# Designing a Minibinder for the Glycine-Rich Loop of a Macro Domain

The target is a macro domain-containing protein, part of a family best known for binding ADP-ribose. The site poses an awkward problem. Much of it is a loop made largely of glycine, which offers backbone and shallow surface but no side chains to grip. Around that loop lie a few greasy patches, some polar groups and two positive charges. A binder must fit the bare backbone closely and also find partners around its edges.

Target sequence: MSGEHLQVVHGDITRMEVDAIVNAANSGLLGGGGVDGAIHGAGGSAIKEACRAIRDTQGGCPTGEAVITTGGHLPAPYVIHAVGPVWQGGDQGEDELLANAYRNSIRLAAQHHLRRLAFPNISTGIYAFPRERAADIAIAAVREALAAAPEIEQVTFVCFDDENYRLYRERLS

The binder is a 63-residue minibinder with two short strands followed by three helices.

Starting design: VYYDYDNYFYLDNLEELEEFLIIFEDVLRRFKDLEDFVYYMRKNGIYFTEEQYEYLQERFEEL

Folding the sequences together gives this model.
Amino acid sequence: MSGEHLQVVHGDITRMEVDAIVNAANSGLLGGGGVDGAIHGAGGSAIKEACRAIRDTQGGCPTGEAVITTGGHLPAPYVIHAVGPVWQGGDQGEDELLANAYRNSIRLAAQHHLRRLAFPNISTGIYAFPRERAADIAIAAVREALAAAPEIEQVTFVCFDDENYRLYRERLS
Amino acid sequence: VYYDYDNYFYLDNLEELEEFLIIFEDVLRRFKDLEDFVYYMRKNGIYFTEEQYEYLQERFEEL
């Protein structure tokens, strides 16, 4: 597949006009700072209420996994809350857990018959996953997952910071 | 939890703080000094009240 299935933008994920945006969520689905805070702020309380319901029924979302909620007031009708790992030096399975967060997000999108998705740079904020390593894993995991989910027409990596944007541009060019 | 008008994240009470500490245990363990942890969280948009900070001082010594 050409690079037309994968795009990178430097921007604000909460404004993306796609079927779902992915949130860099914590395992408690509690909300937080960074992109998580931006998504909850822009989408409104419906997202928090949906997250609370998931906490009540299953206790949250394990690291490496993802759940889906309403997008509330976002342009995207859905949010996929994906939980990446906290970086602990690289010998606690962090690479596979990060890859799984991307894989499981794609799987959920396909299950919901979604066609266009936007991803943040999962785990590279407060969780401190090294940016270059995370970009390599994210791109590889998404490419692999899209091969098994041909109904998904486009994935956009939405980079807030300059360094992630540079790294993704280099890798997707 | 709630967000203020500058979009900073706050915990409502000590019970939520306990849940937060469990969720963020691996982040917390990266720091030897509570002040460094609190500063890091604030830089990432997560704020603690004075009461919560006092509680963190006790919990940090146990972790």
């Amino acid at each position: 597949m050409s690079g037309e299935h994968l795009q990178v933008v430097h921007g604000d994920i909460t404004r993306m006009e796609v079927d779902a945006i992915v949130n860099a969520a914590n395992s408690g689905l509690l909300g937080g700072g960074g992109v998580d805070g931006a998504i909850h702020g822009a989408g409104g309380s419906a997202i928090k209420e949906a997250c609370r319901a998931i906490r009540d029924t299953q206790g949250g979302c394990p690291t490496g996994e993802a759940v889906i909620t309403t997008g509330g007031h976002l342009p995207a009708p859905y949010v996929i809350h994906a939980v990446g790992p906290v970086w602990q030096g690289g010998d606690q399975g962090e690479d596979e857990l990060l890859a799984n967060a991307y894989r499981n997000s794609i799987r959920l999108a396909a299950q919901h018959h979604l066609r266009r998705l936007a991803f943040p740079n999962i785990s590279t904020g407060i969780y401190a996953f090294p940016r270059e390593r995370a970009a390599d894993i994210a791109i590889a995991a998404v490419r692999e997952a899209l091969a098994a989910a041909p109904e998904i027409e486009q994935v956009t990596f939405v980079c807030f910071d300059d360094e992630n944007y540079r790294l993704y541009r280099e890798r997707l060019s | 939890v709630y967000y203020d008008y500058d979009n900073y994240f706050y915990l409502d009470n000590l019970e939520e703080l306990e849940e937060f500490l469990i969720i963020f245990e691996d982040v917390l363990r990266r720091f030897k000094d509570l002040e460094d942890f609190v500063y890091y969280m604030r830089k990432n948009g997560i704020y603690f009240t004075e009461e919560q900070y006092e509680y963190l001082q006790e919990r940090f010594e146990e972790l």

On the target, the glycine-rich stretch is G31 to G34, with L30 just before it. G37, H40 and K48 lie on nearby helices, while V86, Q88, I126 and Y127 line another side of the site. The binder's strands cover the glycine loop and its helices reach the rest. All structures and effects here are computed, not measured: each effect comes from comparing a structure prediction model's interface scores. Each design below is compared with the working design, the best one so far.

## I46L

The first mutation, I46L, is predicted to weaken binding. I46 sits in a binder loop and rests against the target's G32. Leucine has the same greasy character and the same number of atoms, but L46 keeps no steady contact. Nearby, the binder's F9 shifts off L30 and G31 towards G33, and Y3 loses H40. The likely reason is shape: leucine branches at a different point, which may matter against a surface as bare as glycine. The working design stays as it was.

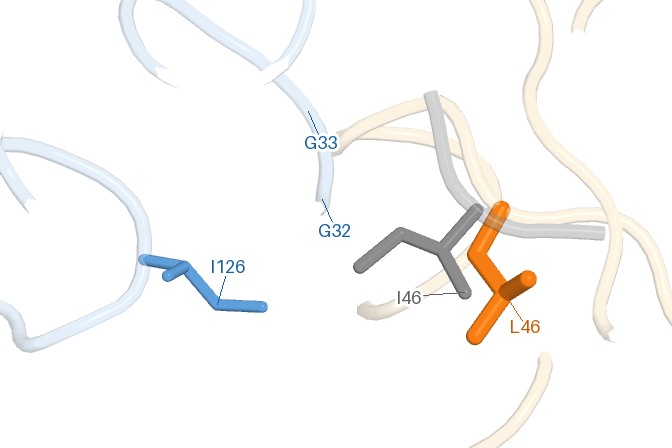
Close-up of I46L, with the old side chain in gray, the new one in orange and the target's G32, G33 and I126 in blue. Dashes in these pictures mark polar contacts in a single prediction; only those that persist from model to model count as bonds in the text.

## V1W + V27H

This design pairs V1W with V27H and is expected to be a much weaker binder. In the working design, V1 lies against the target's K48 from the loop at the start of the chain, and V27, on helix 1, touches V86 and Y127. With both mutations in place, the model finds no placement it trusts, so there are no new contacts to interpret. One plausible factor is histidine's polarity beside greasy V86, but the pair cannot show which mutation does the damage. Neither is kept.

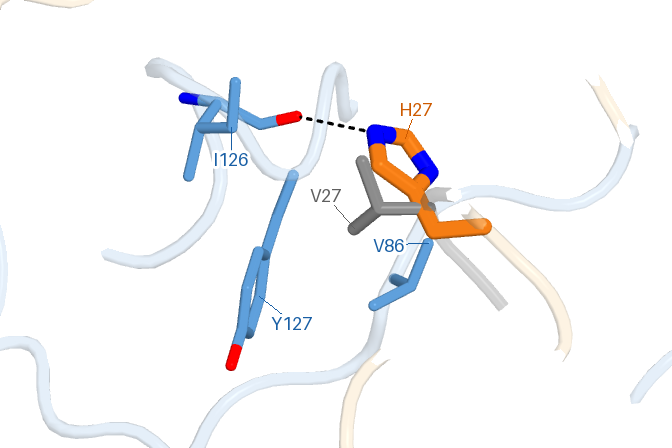
Close-up of V27H beside the target's V86, I126 and Y127.

## F24N

F24N is predicted to be harmful. F24, on helix 1, lays its ring against the target's N26 and Y127. N24 replaces that with a hydrogen bond to Y127, and the binder's Y40 gains one to the backbone of G125, while F9 loses touch with L30. Asparagine is smaller and polar, so the new hydrogen bonds probably don't repay the lost aromatic surface. F24 remains.

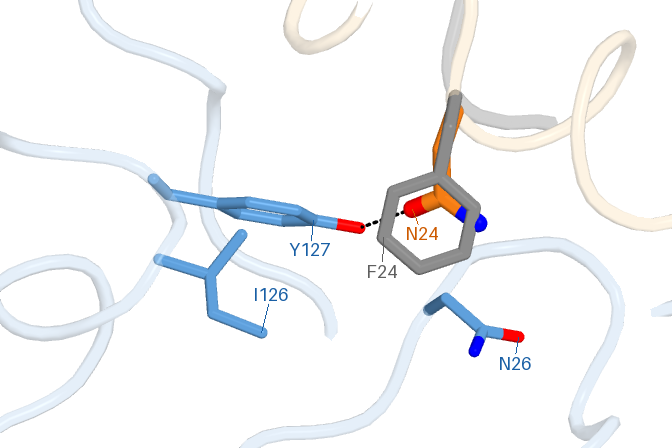
Close-up of F24N near the target's N26, I126 and Y127.

## F9Y

F9Y brings a large predicted loss. F9, on strand 2, covers L30, G31 and G32, a central part of the glycine loop. Tyrosine keeps the ring and adds one hydroxyl, yet the model no longer settles on a confident placement. The added polar group may sit poorly where phenylalanine offered only greasy surface. Phenylalanine stays.

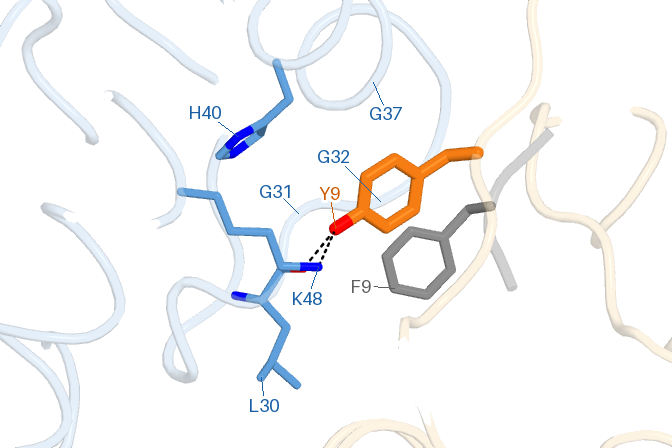
Close-up of F9Y with the target's L30, G31, G32, G37, H40 and K48.

## Y3I

Y3I is predicted to be strongly deleterious. Y3, on strand 1, does two jobs: its side chain hydrogen-bonds to the backbone of the target's G32, and its ring rests against G37 and H40. Isoleucine is greasy but has neither a ring nor a polar group, so it can do neither job in the same way. The model has no reliable pose for this design, and Y3 is retained.

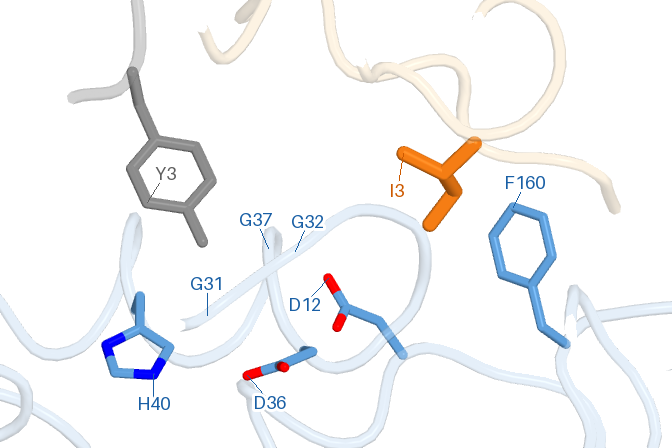
Close-up of Y3I, laid onto the earlier design's pose, near the target's D12, G31, G32, D36, G37, H40 and F160.

## V27A

V27A on its own is expected to give a much weaker binder. V27 fills space between helix 1 and the target's V86 and Y127. Alanine is also nonpolar but smaller, and the predicted complex loses its confident placement. The simplest inference is that too little greasy surface is left here. The working design still carries V27.

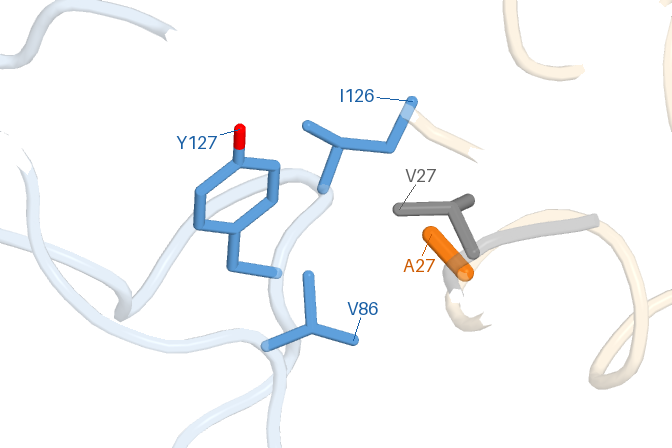
Close-up of V27A beside the target's V86, I126 and Y127.

## F9V + Y40W

Here F9V is combined with Y40W, and the predicted loss is large. F9 covers L30, G31 and G32. Y40, on helix 2, touches the target's I126 and hydrogen-bonds to its backbone. Valine is much smaller than phenylalanine and has no ring, which may leave the glycine loop poorly covered. Tryptophan is bulkier than tyrosine, and no trustworthy pose shows how it would fit. The two effects can't be separated, and both mutations are dropped.

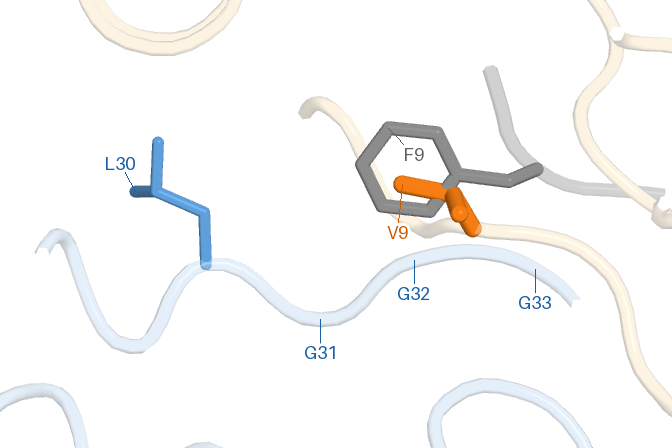
Close-up of F9V with the target's L30, G31, G32 and G33.

## Y8N

Y8N is predicted to strengthen binding. Position 8 is on strand 2, next to F9, but neither the tyrosine nor the asparagine has a steady contact with the target. The contacts therefore don't explain the gain. Asparagine is smaller and more polar, which may suit a residue that isn't buried against the target, though that is only a guess. Y8N is carried forward.

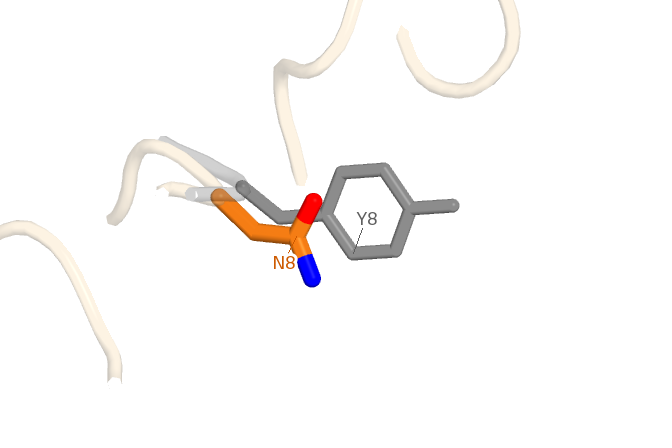
Close-up of Y8N, where no target residue is near enough to be drawn.

## D26Q

D26Q is predicted to be neutral. D26, on helix 1, sits against the target's V86 and Q88. Q26 keeps both contacts and adds a hydrogen bond to Q88, while V1 regains its contact with K48. Glutamine swaps a charge for a neutral polar group, and this spot seems to tolerate either. With no clear gain, D26 stays.

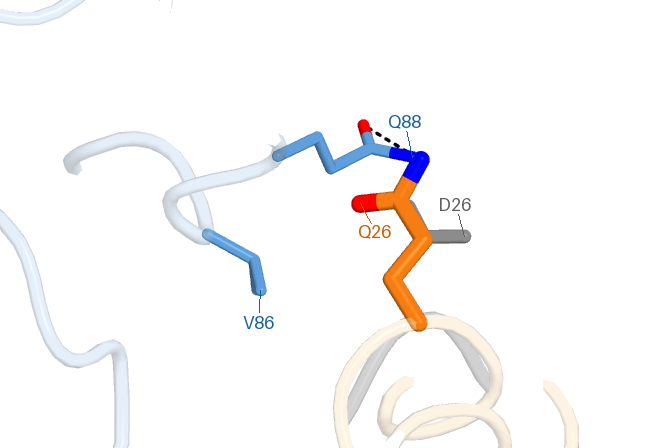
Close-up of D26Q beside the target's V86 and Q88.

## I23M + N44D

I23M and N44D are tried together, and the result is expected to be a far weaker binder. I23, on helix 1, lies against the target's N26, G28 and L30. M23 holds all three and adds S27. At the end of helix 2, N44 shares a backbone-to-backbone hydrogen bond with G34 and touches I126. D44 instead reaches G33, and its side chain bonds to the backbone of G34.

Other contacts disappear: F24 with N26, D26 with V86, and Y40's hydrogen bond to the backbone of I126. Placing a charge where N44 had met greasy I126 may contribute, but the pair leaves the cause open. Neither mutation is adopted.

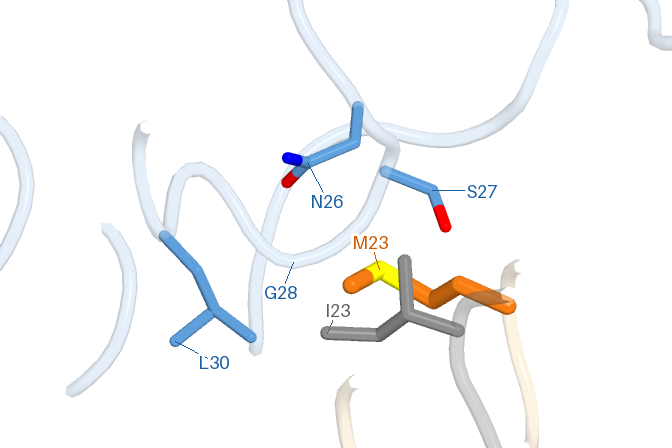
Close-up of I23M with the target's N26, S27, G28 and L30.

## F9S + L11M

The next design joins F9S to L11M, with a large predicted loss. F9 spans L30, G31 and G32, whereas L11, in a loop, only grazes L30. Serine is small and polar and cannot replace the greasy ring, which is a reasonable suspicion but not a proven cause, since L11 changed too. The model gives no dependable pose, and the working design is unchanged.

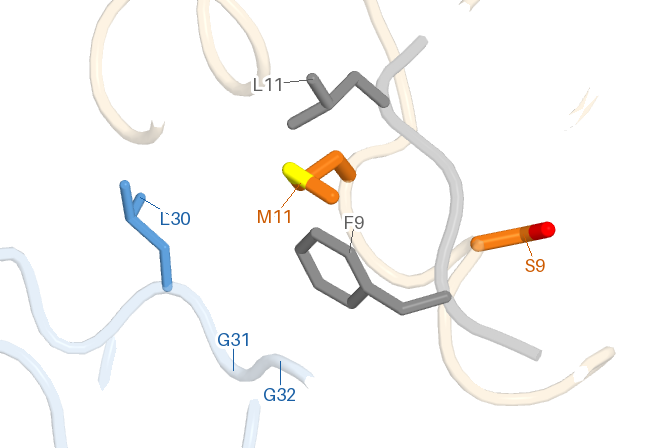
Close-up of F9S and L11M near the target's L30, G31 and G32.

## Y3D

Y3D is predicted to be severely harmful. D3 has no steady contact with the target. The neighboring Y2 takes over the old role, hydrogen-bonding to the backbone of G32 and resting against G37 and H40. Even so, the binder loses V1's backbone hydrogen bond to K48, N7's side-chain bond to the backbone of G37, and I23's contact with N26. Aspartate is small and charged, without the ring that served here, and Y2's substitution apparently doesn't make up for the wider losses. Y3 remains in place.

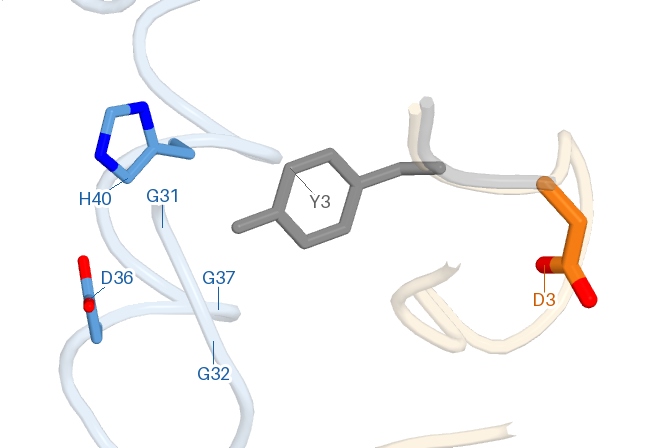
Close-up of Y3D with the target's G31, G32, D36, G37 and H40.

## N44F

N44F is predicted to be beneficial. F44 keeps the backbone-to-backbone hydrogen bond with G34 and the contact with I126, and it also reaches G125. F9 loses its contact with L30 in exchange. A large aromatic side chain probably offers I126 more greasy surface than asparagine could. The mutation joins Y8N in the working design.

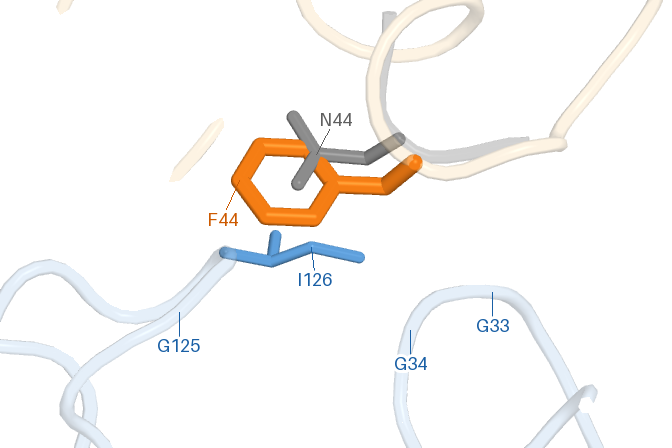
Close-up of N44F beside the target's G33, G34, G125 and I126.

## V1M + F60W

V1M and F60W arrive together, and the design is expected to be a stronger binder. V1 offered only a backbone hydrogen bond to K48. M1 keeps that bond and lays its side chain against L30, H40 and K48. F9 also regains L30, while V27 loses I126. F60, on helix 3, has no steady contact with the target before or after becoming tryptophan.

Methionine's longer greasy side chain is a natural explanation, but F60W was not tested alone, so the credit stays shared. Both mutations are carried forward.

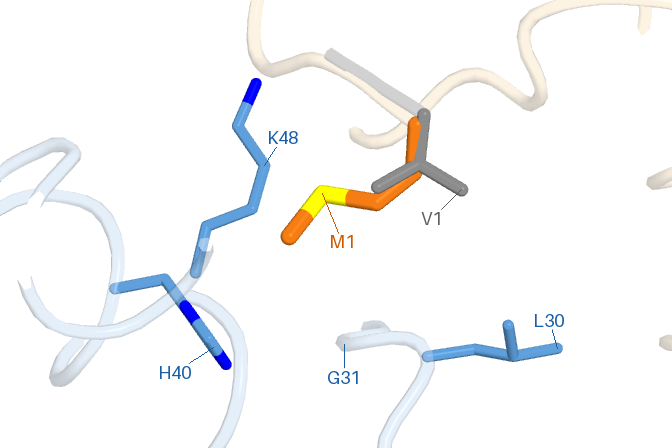
Close-up of V1M with the target's L30, G31, H40 and K48.

## I46A

I46A is predicted to weaken binding greatly. I46 now touches both G32 and G33, and A46 scarcely reaches either. The whole binder shifts: M1 loses L30, H40 and its backbone bond to K48, while new salt bridges form from D12 to R52 and from E16 to R55. Alanine is probably too small to fill this spot, and the new charge pairs don't compensate. I46 is kept.

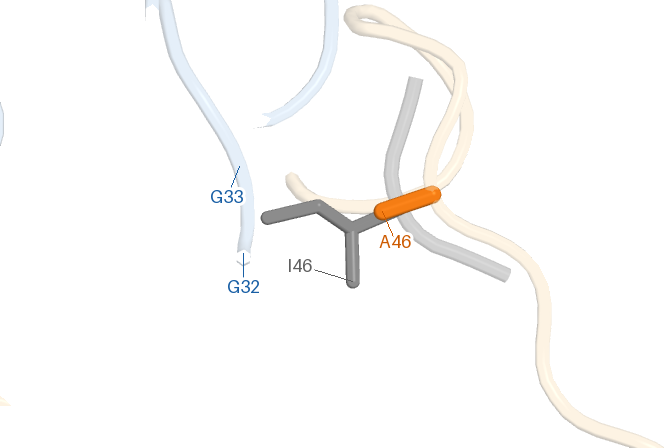
Close-up of I46A near the target's G32 and G33, with the old binder laid onto the new pose.

## M1D

M1D carries a large predicted loss. A negative charge near the positively charged K48 might look attractive, yet D1 makes no steady contact. The pose moves, Y3 loses G32, G37 and H40, and Y5 lands on G34, A38 and F160 instead. Aspartate is shorter than methionine and lacks its greasy surface, which may be what this position needs. M1 stays.

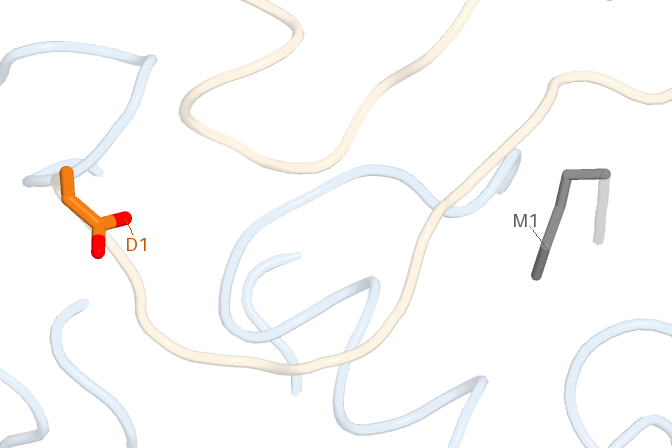
Close-up of M1D, with the old binder laid onto the new pose and no target residue near enough to be drawn.

## Y40R

Y40R is predicted to be highly deleterious. Y40 touches I126 and hydrogen-bonds to its backbone, and R40 does neither steadily. F44 moves from G125 towards G33 and G34, and I23 loses N26. Arginine's positive charge is a poor replacement for an aromatic ring beside greasy I126, which probably accounts for part of the loss. Y40 is retained.

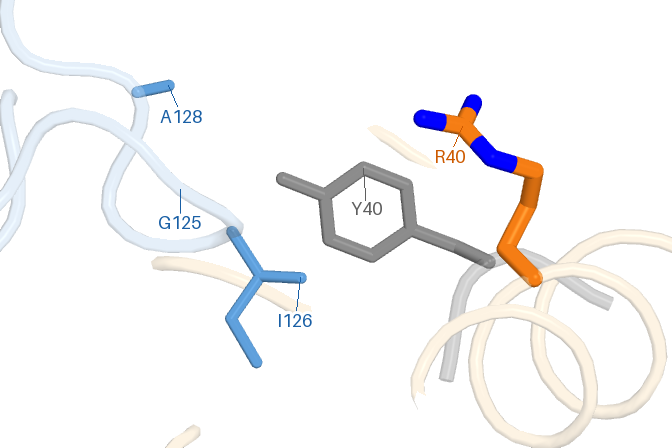
Close-up of Y40R with the target's G125, I126 and A128.

## F9Y + D26G

The last design returns to F9Y, now alongside D26G, and is predicted to be a weaker binder. This time there is a pose to read: Y9 keeps L30, G31 and G32 and adds hydrogen bonds to the backbone of L30 and G31. G26 has no side chain to speak of, so it loses V86 and the hydrogen bond to Q88. That loss may outweigh Y9's new bonds, but the pair doesn't settle it. Neither mutation is kept.

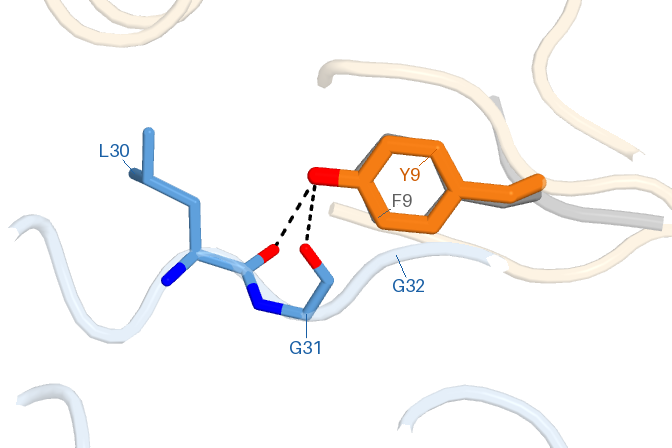
Close-up of F9Y near the target's L30, G31 and G32.

## The final design

The best design overall carries V1M, Y8N, N44F and F60W, and is predicted to bind far more strongly than the starting design.

Final design: MYYDYDNNFYLDNLEELEEFLIIFEDVLRRFKDLEDFVYYMRKFGIYFTEEQYEYLQERWEEL

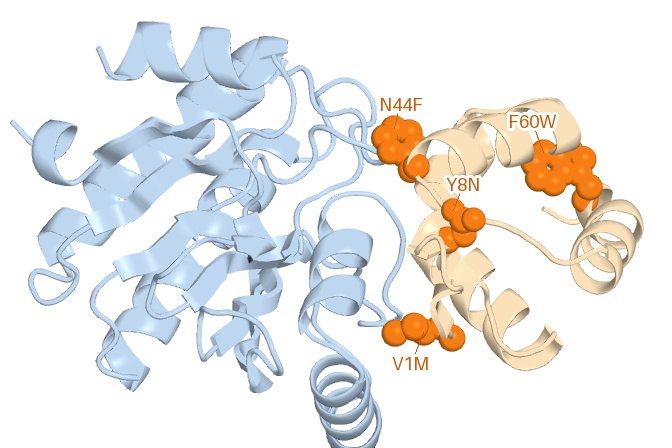
The whole final complex, with the target in pale blue, the binder in pale orange and the side chains that differ from the start as orange spheres.

## What this target wants from a binder

The predictions favor close, mostly greasy coverage of the glycine loop. Position 9 wants phenylalanine: tyrosine alone was costly, and valine and serine failed in combinations. Position 46 wants isoleucine, since both leucine and the smaller alanine lost ground. Position 3 wants tyrosine, which joins a ring to a hydrogen bond with the backbone of G32; isoleucine and aspartate both fell far short.

On the helices, position 24 favors an aromatic ring, position 27 needs more bulk than alanine, and position 40 favors tyrosine over arginine. Phenylalanine at position 44 gives I126 a larger greasy partner. Position 26 accepts aspartate or glutamine, both of which can reach Q88. At position 1, methionine looks favorable and aspartate does not, though methionine's gain came with F60W.

What to avoid is trading greasy contact for charge or small polar groups at these central positions, even when new hydrogen bonds or salt bridges appear. Y8N adds a caution: a residue with no contact at the interface can still change the prediction, for reasons the contacts don't reveal.